The starting design is a 124-residue nanobody modelled against the XisI protein of Nostocales. All three of its CDR loops lie along a helix near the target's N-terminus.

Target sequence: MDKLEKYRQIIVSIVEKHAKYKPSHGRIEALSICDQESDNYLLMDTGWDKTGRVHAVVFHVRIIDSKIYIEWDGTERGITTHIGT

Starting nanobody: QVQLQQSGGGLVQAGGSLRLSCAASGRTDSIYSIGWFRQAPGKEREFVGGIFIITRITTYADSVRGRFTISRDDAKATVYLQMNSLKPEDTAVYYCATGDPNSFGFGDEPNLIWGQGTQVTVSS

Here is the predicted structure of the unmutated complex.
Amino acid sequence: MDKLEKYRQIIVSIVEKHAKYKPSHGRIEALSICDQESDNYLLMDTGWDKTGRVHAVVFHVRIIDSKIYIEWDGTERGITTHIGT
Amino acid sequence: QVQLQQSGGGLVQAGGSLRLSCAASGRTDSIYSIGWFRQAPGKEREFVGGIFIITRITTYADSVRGRFTISRDDAKATVYLQMNSLKPEDTAVYYCATGDPNSFGFGDEPNLIWGQGTQVTVSS
Repeated sequence: MDKLEKYRQIIVSIVEKHAKYKPSHGRIEALSICDQESDNYLLMDTGWDKTGRVHAVVFHVRIIDSKIYIEWDGTERGITTHIGT
Repeated sequence: QVQLQQSGGGLVQAGGSLRLSCAASGRTDSIYSIGWFRQAPGKEREFVGGIFIITRITTYADSVRGRFTISRDDAKATVYLQMNSLKPEDTAVYYCATGDPNSFGFGDEPNLIWGQGTQVTVSS
């Protein structure tokens, strides 16, 4: 298995674990969006809470030219410990 | 606490098809992924393909891409490996395995939970 495919598996597993264990609070859902053709991997919160509409990227990871980029990381502890350590 | 029970192997002629099953029991709510691996006599175990449970993303080794398909039946907690256009070089013992809940990806972690294995033999 080549290194790029291993990176993809690691990134998808991060999305999978966060989607599975992210608390679902009332009317908020965690949506996983994984596109291997463009190498864009997102987890989003969408729905409604007491303050109104929730529509936010939880994190966004890309692979460009075999390098991993964290475009956004709104998680409390960060996702870099799962990717680079 | 998770057990994987395999079925569906056997003998088939080249060009034929088989479907392998991997049924999970026990604490199946802790499963993130199911991978398929194979080992031919005298060769190292190799990754065949896998599926992530929530995202349903599948990945395949180059040697089987386009011929093998992985699917899941949520109601039965069962993952299938559909093997089409089988070749003699596909002859091996096939294993399914879960990912370790503390690990990422397929097949690289020392604490994977494995099914018992099933023989697939493809005659020419």

Numbering is sequential along each chain and follows no antibody scheme. CDR1 meets the target's Lys17, Lys20 and Tyr21, CDR2 surrounds its Val12 and Glu16, and CDR3 runs along the helix from Lys6 to Lys17. All structures and binding outcomes here are computer predictions, not measurements. Each variant mutates the running best nanobody and is compared with it.

## Variant 1: position 32

Arginine goes in place of Tyr32, a CDR1 residue that rests against the target's Glu16, Lys17, Lys20 and Tyr21 and hydrogen-bonds to the last. The mutation is predicted to diminish binding sharply, and no reliable complex emerges. A positive charge is probably unwelcome beside the lysines.

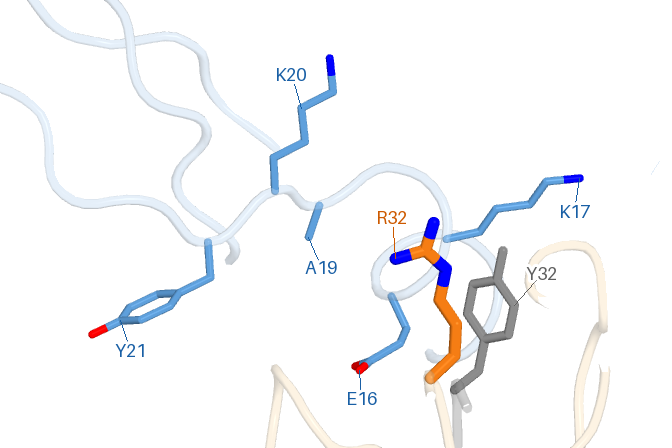
Arginine in place of Tyr32 on the earlier pose, with the old side chain gray, the new one orange and target residues, including Glu16, Lys17 and Lys20, blue. The close-ups each come from a single predicted structure, whose polar contacts are dashed; the discussion ignores those that don't recur across predictions.

## Variant 2: position 57

In CDR2, valine stands in place of Ile57, which touches the target's Val12 and Cys34. This variant is expected to be a stronger binder and becomes the running best. Valine keeps those contacts and adds target Gln36, while the binder's Thr55 reaches target Val15. The shorter hydrophobic side chain may let the loop settle closer.

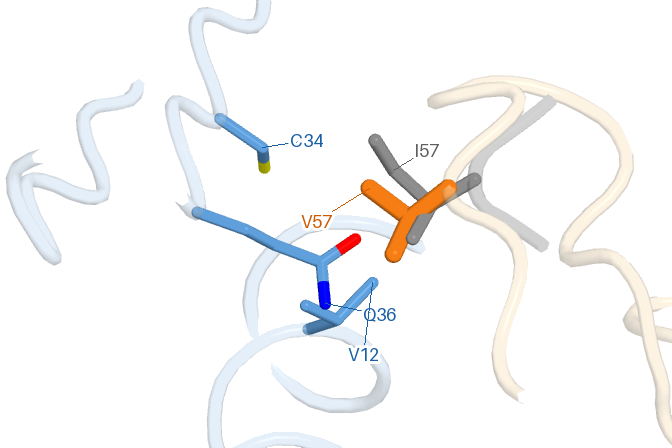
Valine in place of Ile57, with target Val12, Cys34 and Gln36.

## Variant 3: positions 32, 103, 104 and 107

This variant has aspartate in place of Tyr32, threonine in place of Ser103, tryptophan in place of Phe104 and alanine in place of Gly107. In the running best, Tyr32 lies against target Glu16, Lys17 and Lys20, and Phe104 against Ser13 and Lys17; the other two make no consistent contact. The combination is predicted to boost binding and is carried forward.

Asp32 forms salt bridges with target Lys17 and Lys20, though it sits near the like-charged Glu16. In CDR3, the Thr103 backbone hydrogen-bonds to Lys17, Trp104 additionally covers target Ile14 and His82, and Ala107 touches Lys6. Charge pairing and fuller packing may both contribute, but their shares cannot be separated.

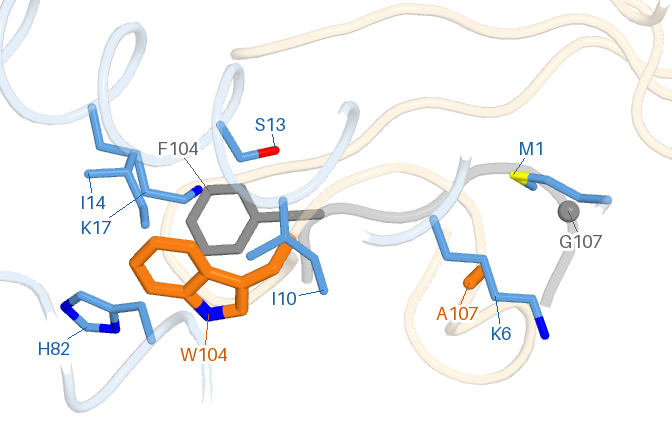
Tryptophan in place of Phe104 and alanine in place of Gly107, with target Lys6, Ser13, Ile14, Lys17 and His82.

## Variant 4: positions 102, 103, 106 and 107

CDR3 receives histidine in place of Asn102, asparagine in place of Thr103, glutamate in place of Phe106 and methionine in place of Ala107. Asn102 grazes target Lys17, Thr103 hydrogen-bonds to it through the backbone, Phe106 packs and backbone-bonds against Gln9, and Ala107 touches Lys6. A weaker binder is expected. His102 only brushes the helix, the other new residues lose steady contact, and the binder's Gly105 no longer bonds to target Ser13, suggesting a loosened loop.

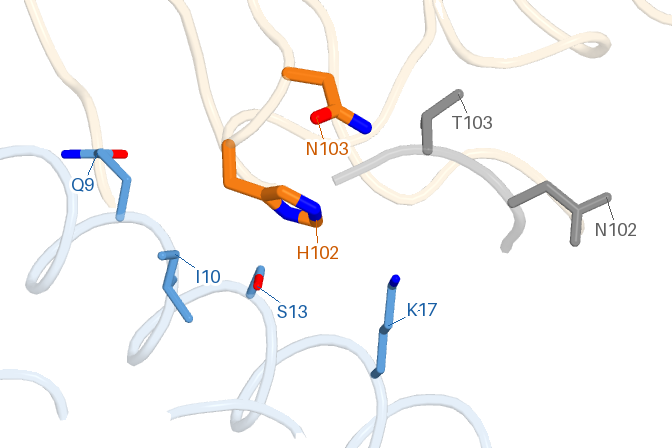
Histidine in place of Asn102 and asparagine in place of Thr103, with the old binder overlaid on the new pose near target Ser13 and Lys17.

## Variant 5: position 101

Threonine goes in place of Pro101, whose backbone hydrogen-bonds to target Lys17. The mutation is predicted to be helpful and joins the running best. Thr101 trades that bond for packing against target Tyr21, while the binder's Phe52 slips off Glu16. Removing the rigid proline ring may let CDR3 adjust its fit.

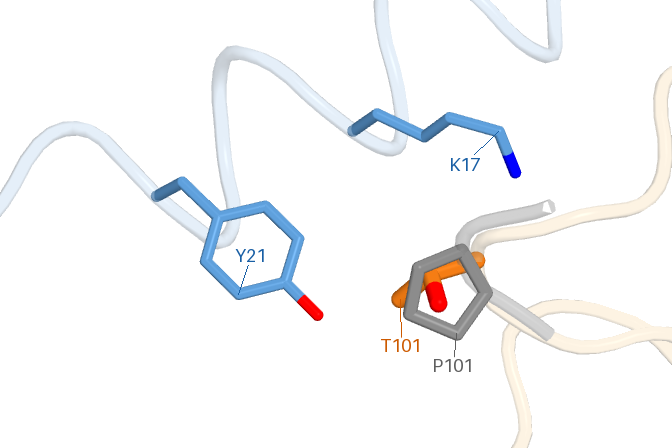
Threonine in place of Pro101, with target Lys17 and Tyr21.

## Variant 6: position 55

Here isoleucine is in place of Thr55, which contacts target Val15, Glu16 and Cys34 and hydrogen-bonds to Glu16 through both backbone and hydroxyl. Predicted binding is greatly diminished, with no dependable placement. Isoleucine is bulkier and lacks the hydroxyl, so it probably leaves the glutamate short of a partner.

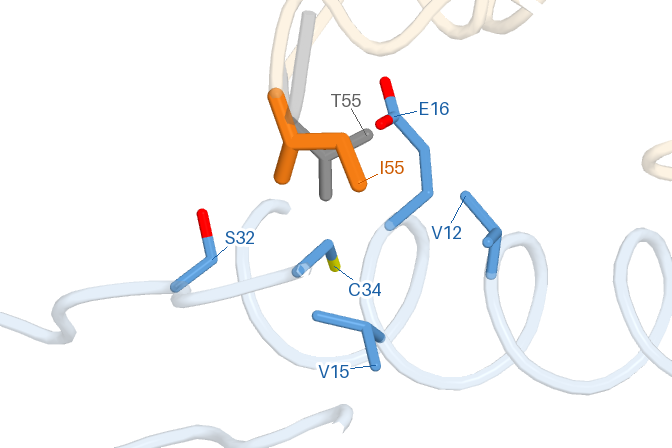
Isoleucine in place of Thr55 on the earlier pose, near target Val15, Glu16 and Cys34.

## Variant 7: positions 52, 54, 104 and 106

The mutations are threonine in place of Phe52, leucine in place of Ile54, arginine in place of Trp104 and aspartate in place of Phe106. Between them, the old side chains cover the target helix from Gln9 to Lys20, and the backbones of Ile54 and Phe106 bond to target Glu16 and Gln9. The set is predicted to be very harmful, and its position on the target is uncertain. Losing so many aromatic rings is a plausible cause.

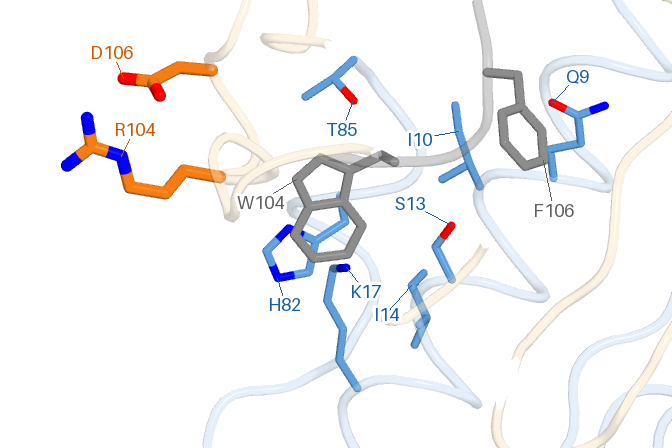
Arginine in place of Trp104 and aspartate in place of Phe106 on the earlier pose, near target Gln9, Lys17 and His82.

## Variant 8: positions 58, 103, 104 and 105

This variant carries glutamine in place of Thr58, tyrosine in place of both Thr103 and Trp104, and arginine in place of Gly105. Thr58 skims target Gln36, Trp104 covers the patch around Ile14, and the backbones of Thr103 and Gly105 bond to Lys17 and Ser13. It is expected to be a far weaker binder and has no convincing pose. Added bulk may crowd CDR3 off the helix, although no mutation can be singled out.

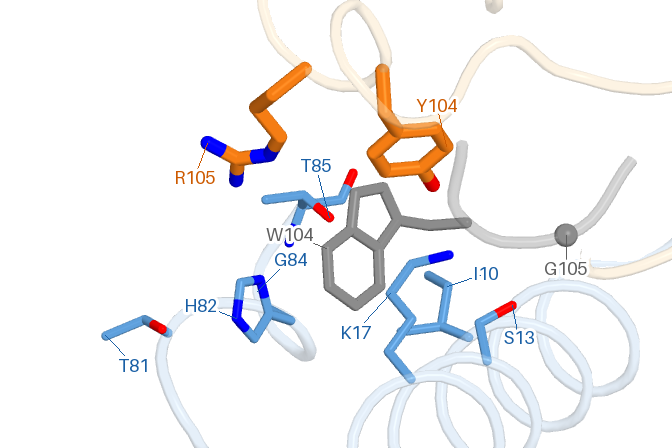
Arginine in place of Gly105 and tyrosine in place of Trp104 on the earlier pose, near target Ser13, Lys17 and His82.

## Variant 9: positions 55, 100, 101 and 105

Isoleucine in place of Thr55 returns, with tryptophan in place of Asp100, tyrosine in place of Thr101 and glutamate in place of Gly105. The old residues engage target Glu16, Lys17, Tyr21 and Ser13, respectively. The prediction is of greatly diminished binding, without a reliable complex. Ile55 alone has this effect, so little is learned about the others.

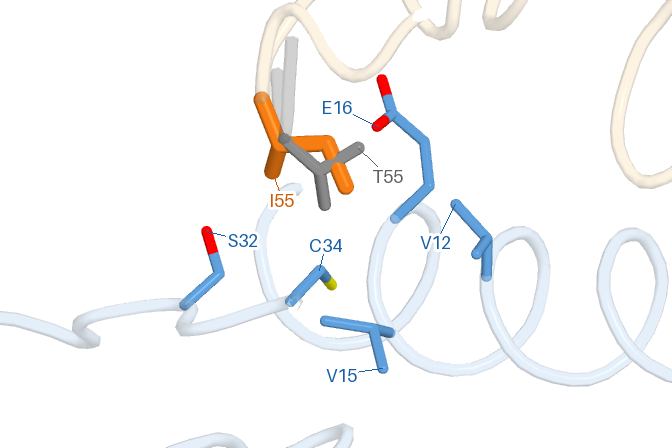
Isoleucine in place of Thr55 on the earlier pose, near target Val12, Glu16 and Cys34.

## Variant 10: positions 54, 100, 106 and 107

Valine in place of Ile54 accompanies glycine in place of Asp100, leucine in place of Phe106 and threonine in place of Ala107. Ile54 spans target Glu16 and Lys20, while the others meet Lys17, Gln9 and Lys6 in turn. Together they are predicted to be strongly harmful. Val54 keeps Glu16 but falls short of Lys20, and the new CDR3 residues lack steady contact, so both loops seem to lose grip.

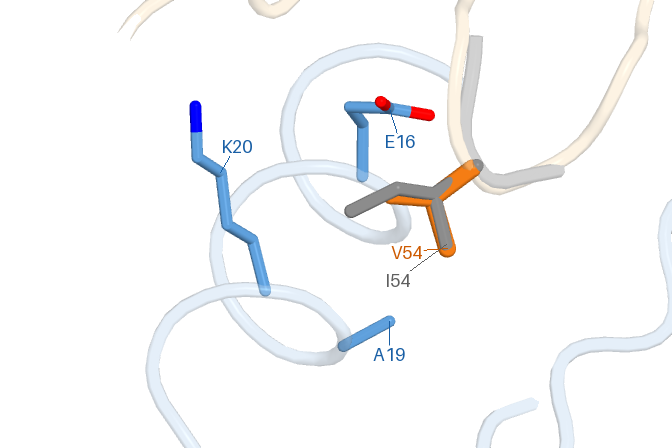
Valine in place of Ile54, with target Glu16, Ala19 and Lys20.

## Variant 11: positions 52, 54, 100 and 106

The binder takes tyrosine in place of Phe52, glycine in place of Ile54, serine in place of Asp100 and proline in place of Phe106. Phe52 covers target Gln9, Val12 and Ser13; the others backbone-bond to Glu16, Lys17 and Gln9, respectively. A much weaker binder is expected. The nanobody shifts, Tyr52 lies on Val12 and Glu16, and the other mutated positions disengage. New bonds to target Gln36 apparently do not compensate.

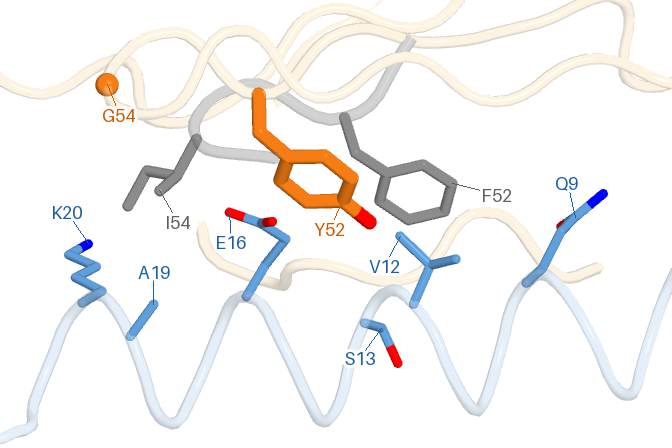
Tyrosine in place of Phe52 and glycine in place of Ile54, with target Val12, Glu16 and Lys20.

## Variant 12: position 29

CDR1 has tyrosine in place of Asp29, whose backbone hydrogen-bonds to target Lys20. This is predicted to diminish binding severely, leaving the complex poorly defined. A backbone contact does not explain the result; aspartate may shape the loop or complement the nearby lysines.

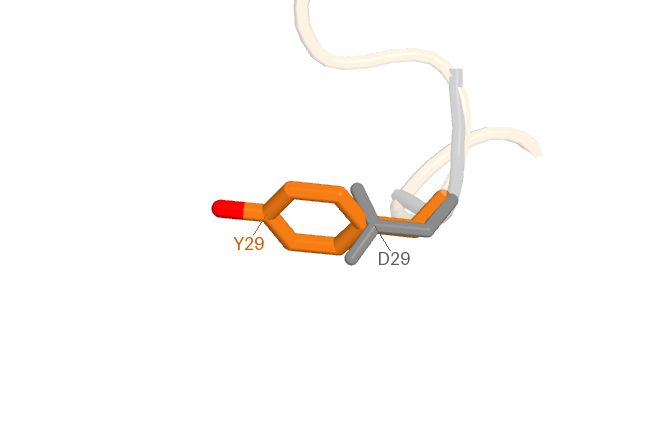
Tyrosine in place of Asp29 on the earlier pose, with no target residue close enough to draw.

## Variant 13: position 104

The sole mutation is tyrosine in place of Trp104, which rests on target Ser13, Ile14, Lys17 and His82. It is predicted to be harmless, with no clear gain, so tryptophan stays. Tyrosine covers the same patch, adds target Ile10 and hydrogen-bonds to His82. Either ring seems to suffice, which suggests that the other mutations account for variant 8.

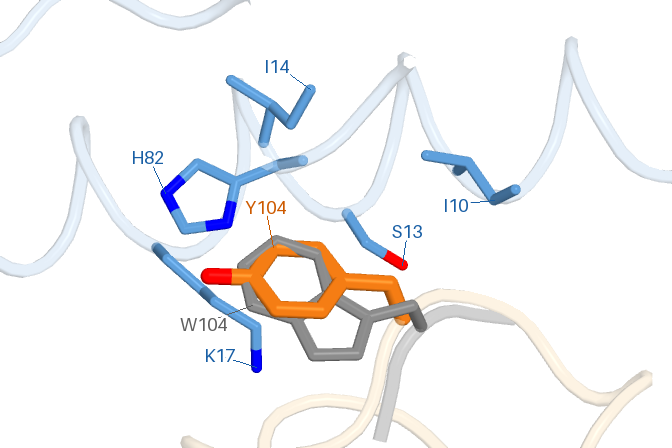
Tyrosine in place of Trp104, with target Ile10, Ser13, Ile14, Lys17 and His82.

## Variant 14: position 52

Leucine sits in place of Phe52, the CDR2 ring lying over target Gln9, Val12 and Ser13. The variant is expected to be a far weaker binder and cannot be placed with confidence. Hydrophobicity alone appears insufficient; this surface may need a broad, flat ring.

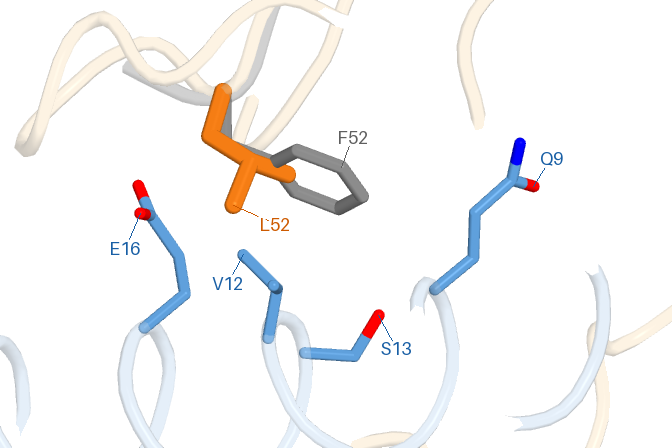
Leucine in place of Phe52 on the earlier pose, near target Gln9, Val12 and Ser13.

## Variant 15: position 53

Arginine goes in place of Ile53, which meets target Glu16 through a backbone hydrogen bond. The mutation is predicted to be very harmful. That bond survives, but arginine lies near target Lys20, and CDR1 loses the bond from Asp29 to Lys20 and the salt bridge from Asp32 to Lys17. Charge repulsion probably unsettles the area.

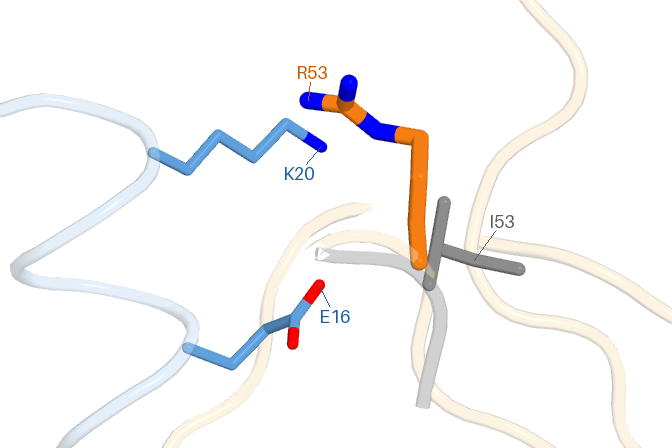
Arginine in place of Ile53, with target Glu16 and Lys20.

## Variant 16: positions 31, 59, 104 and 107

This variant combines valine in place of Ile31, tyrosine in place of Thr59, threonine in place of Trp104 and tyrosine in place of Ala107. The old residues, in order, graze target Lys20, hydrogen-bond to Glu5, cover the Ile14 patch and touch Lys6. Binding is predicted to diminish greatly. Tyr59 spreads over target Glu5, Arg8, Gln9 and Gln36, and Tyr107 reaches Met1, but Thr104 touches only Ile10, and the binder's Asp32 and Asp100 release Lys17. Those losses may outweigh the added packing.

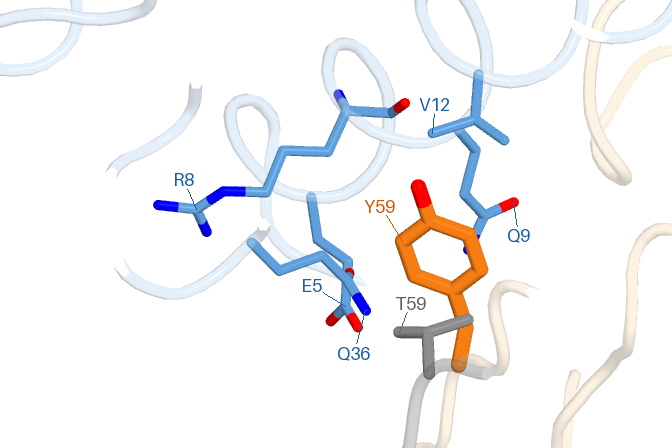
Tyrosine in place of Thr59, with target Glu5, Arg8, Gln9 and Gln36.

## Variant 17: position 105

CDR3 takes tyrosine in place of Gly105, whose backbone bonds to target Ser13. A considerably weaker binder is expected. The ring contacts target Lys6, Gln9 and Ile10, but the Ser13 bond disappears, as do the contacts of the binder's Asp100 and Ala107. Glycine probably allows a closer approach to the helix.

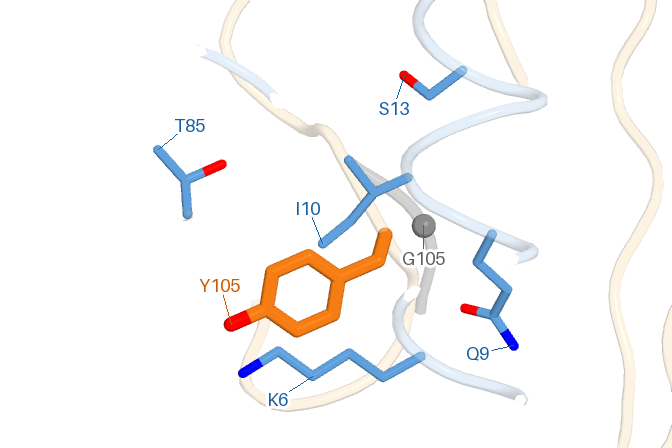
Tyrosine in place of Gly105, with target Lys6, Gln9, Ile10 and Ser13.

## Variant 18: position 106

Glutamine stands in place of Phe106, whose backbone hydrogen-bonds to target Gln9. The change is predicted to be highly harmful. Gln106 makes no lasting contact, and the binder's Asp32 loses its salt bridge to target Lys17, although Asn102 gains a bond to Ser13. Every replacement tried here lacks the Gln9 bond, so the ring may hold the loop in position.

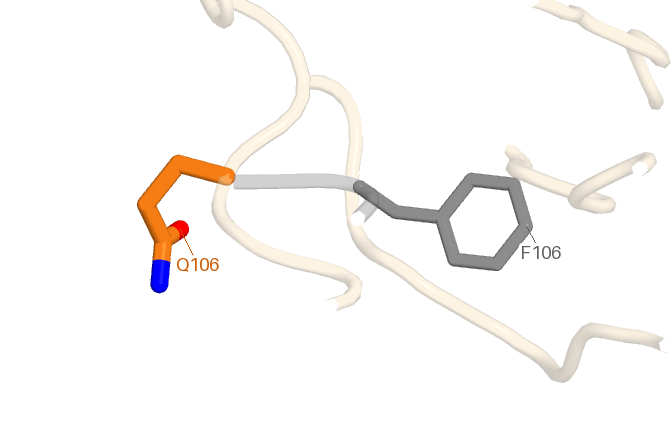
Glutamine in place of Phe106, with the old binder overlaid on the new pose and no target residue close enough to draw.

## Variant 19: position 57

CDR2 carries glutamine in place of Val57, which nestles against target Val12, Cys34 and Gln36. This is predicted to diminish binding markedly, and no trustworthy pose results. A longer, polar side chain likely fits badly in this small, mostly hydrophobic site.

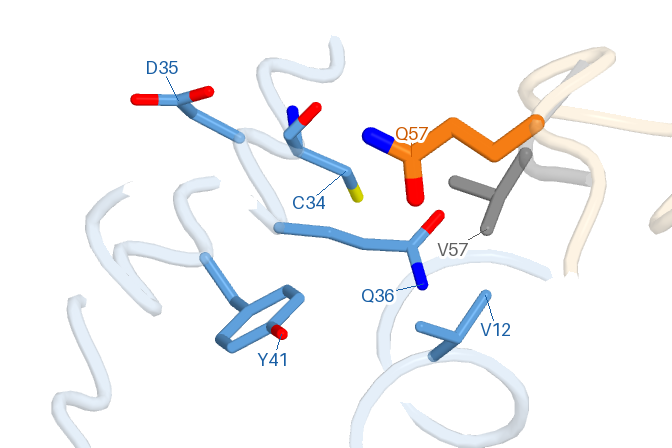
Glutamine in place of Val57 on the earlier pose, near target Val12, Cys34 and Gln36.

## The resulting design

The overall best is variant 5, which differs from the start at Asp32, Val57, Thr101, Thr103, Trp104 and Ala107. It has a confidently modelled interface and is expected to be a much stronger binder than the starting nanobody.

Final sequence: QVQLQQSGGGLVQAGGSLRLSCAASGRTDSIDSIGWFRQAPGKEREFVGGIFIITRVTTYADSVRGRFTISRDDAKATVYLQMNSLKPEDTAVYYCATGDTNTWGFADEPNLIWGQGTQVTVSS

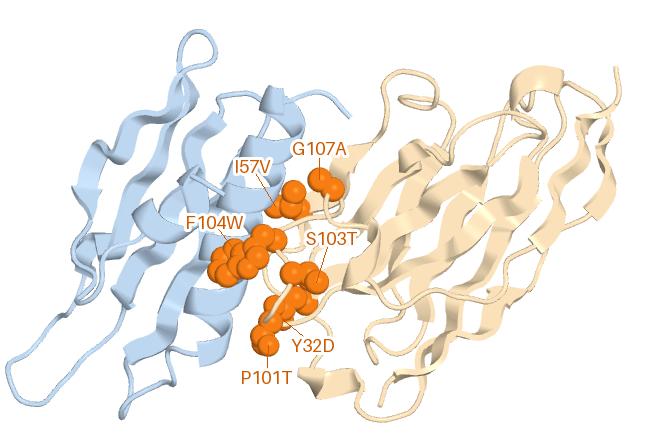
The final complex, with the target pale blue, the binder pale orange and the side chains that differ from the start as orange spheres.

The predictions favor a binder that follows the target helix closely. In CDR2, they favor phenylalanine at 52 over target Gln9, Val12 and Ser13, threonine at 55 to hydrogen-bond with Glu16, and a small hydrophobic residue at 57 against Val12 and Cys34. In CDR3, they favor tryptophan or tyrosine at 104 over target Ile14 and His82, followed by glycine and phenylalanine, whose backbones bond to Ser13 and Gln9. Threonine is preferred to proline at 101, beside target Tyr21.

Near the target's Lys17 and Lys20, the predictions favor keeping aspartate at binder positions 29 and 32, although the evidence for Asp32 comes from a combined change. They disfavor positive charge at 32 or 53, bulk at 105, a polar side chain at 57, and loss of the hydroxyl at 55 or the rings at 52 and 106.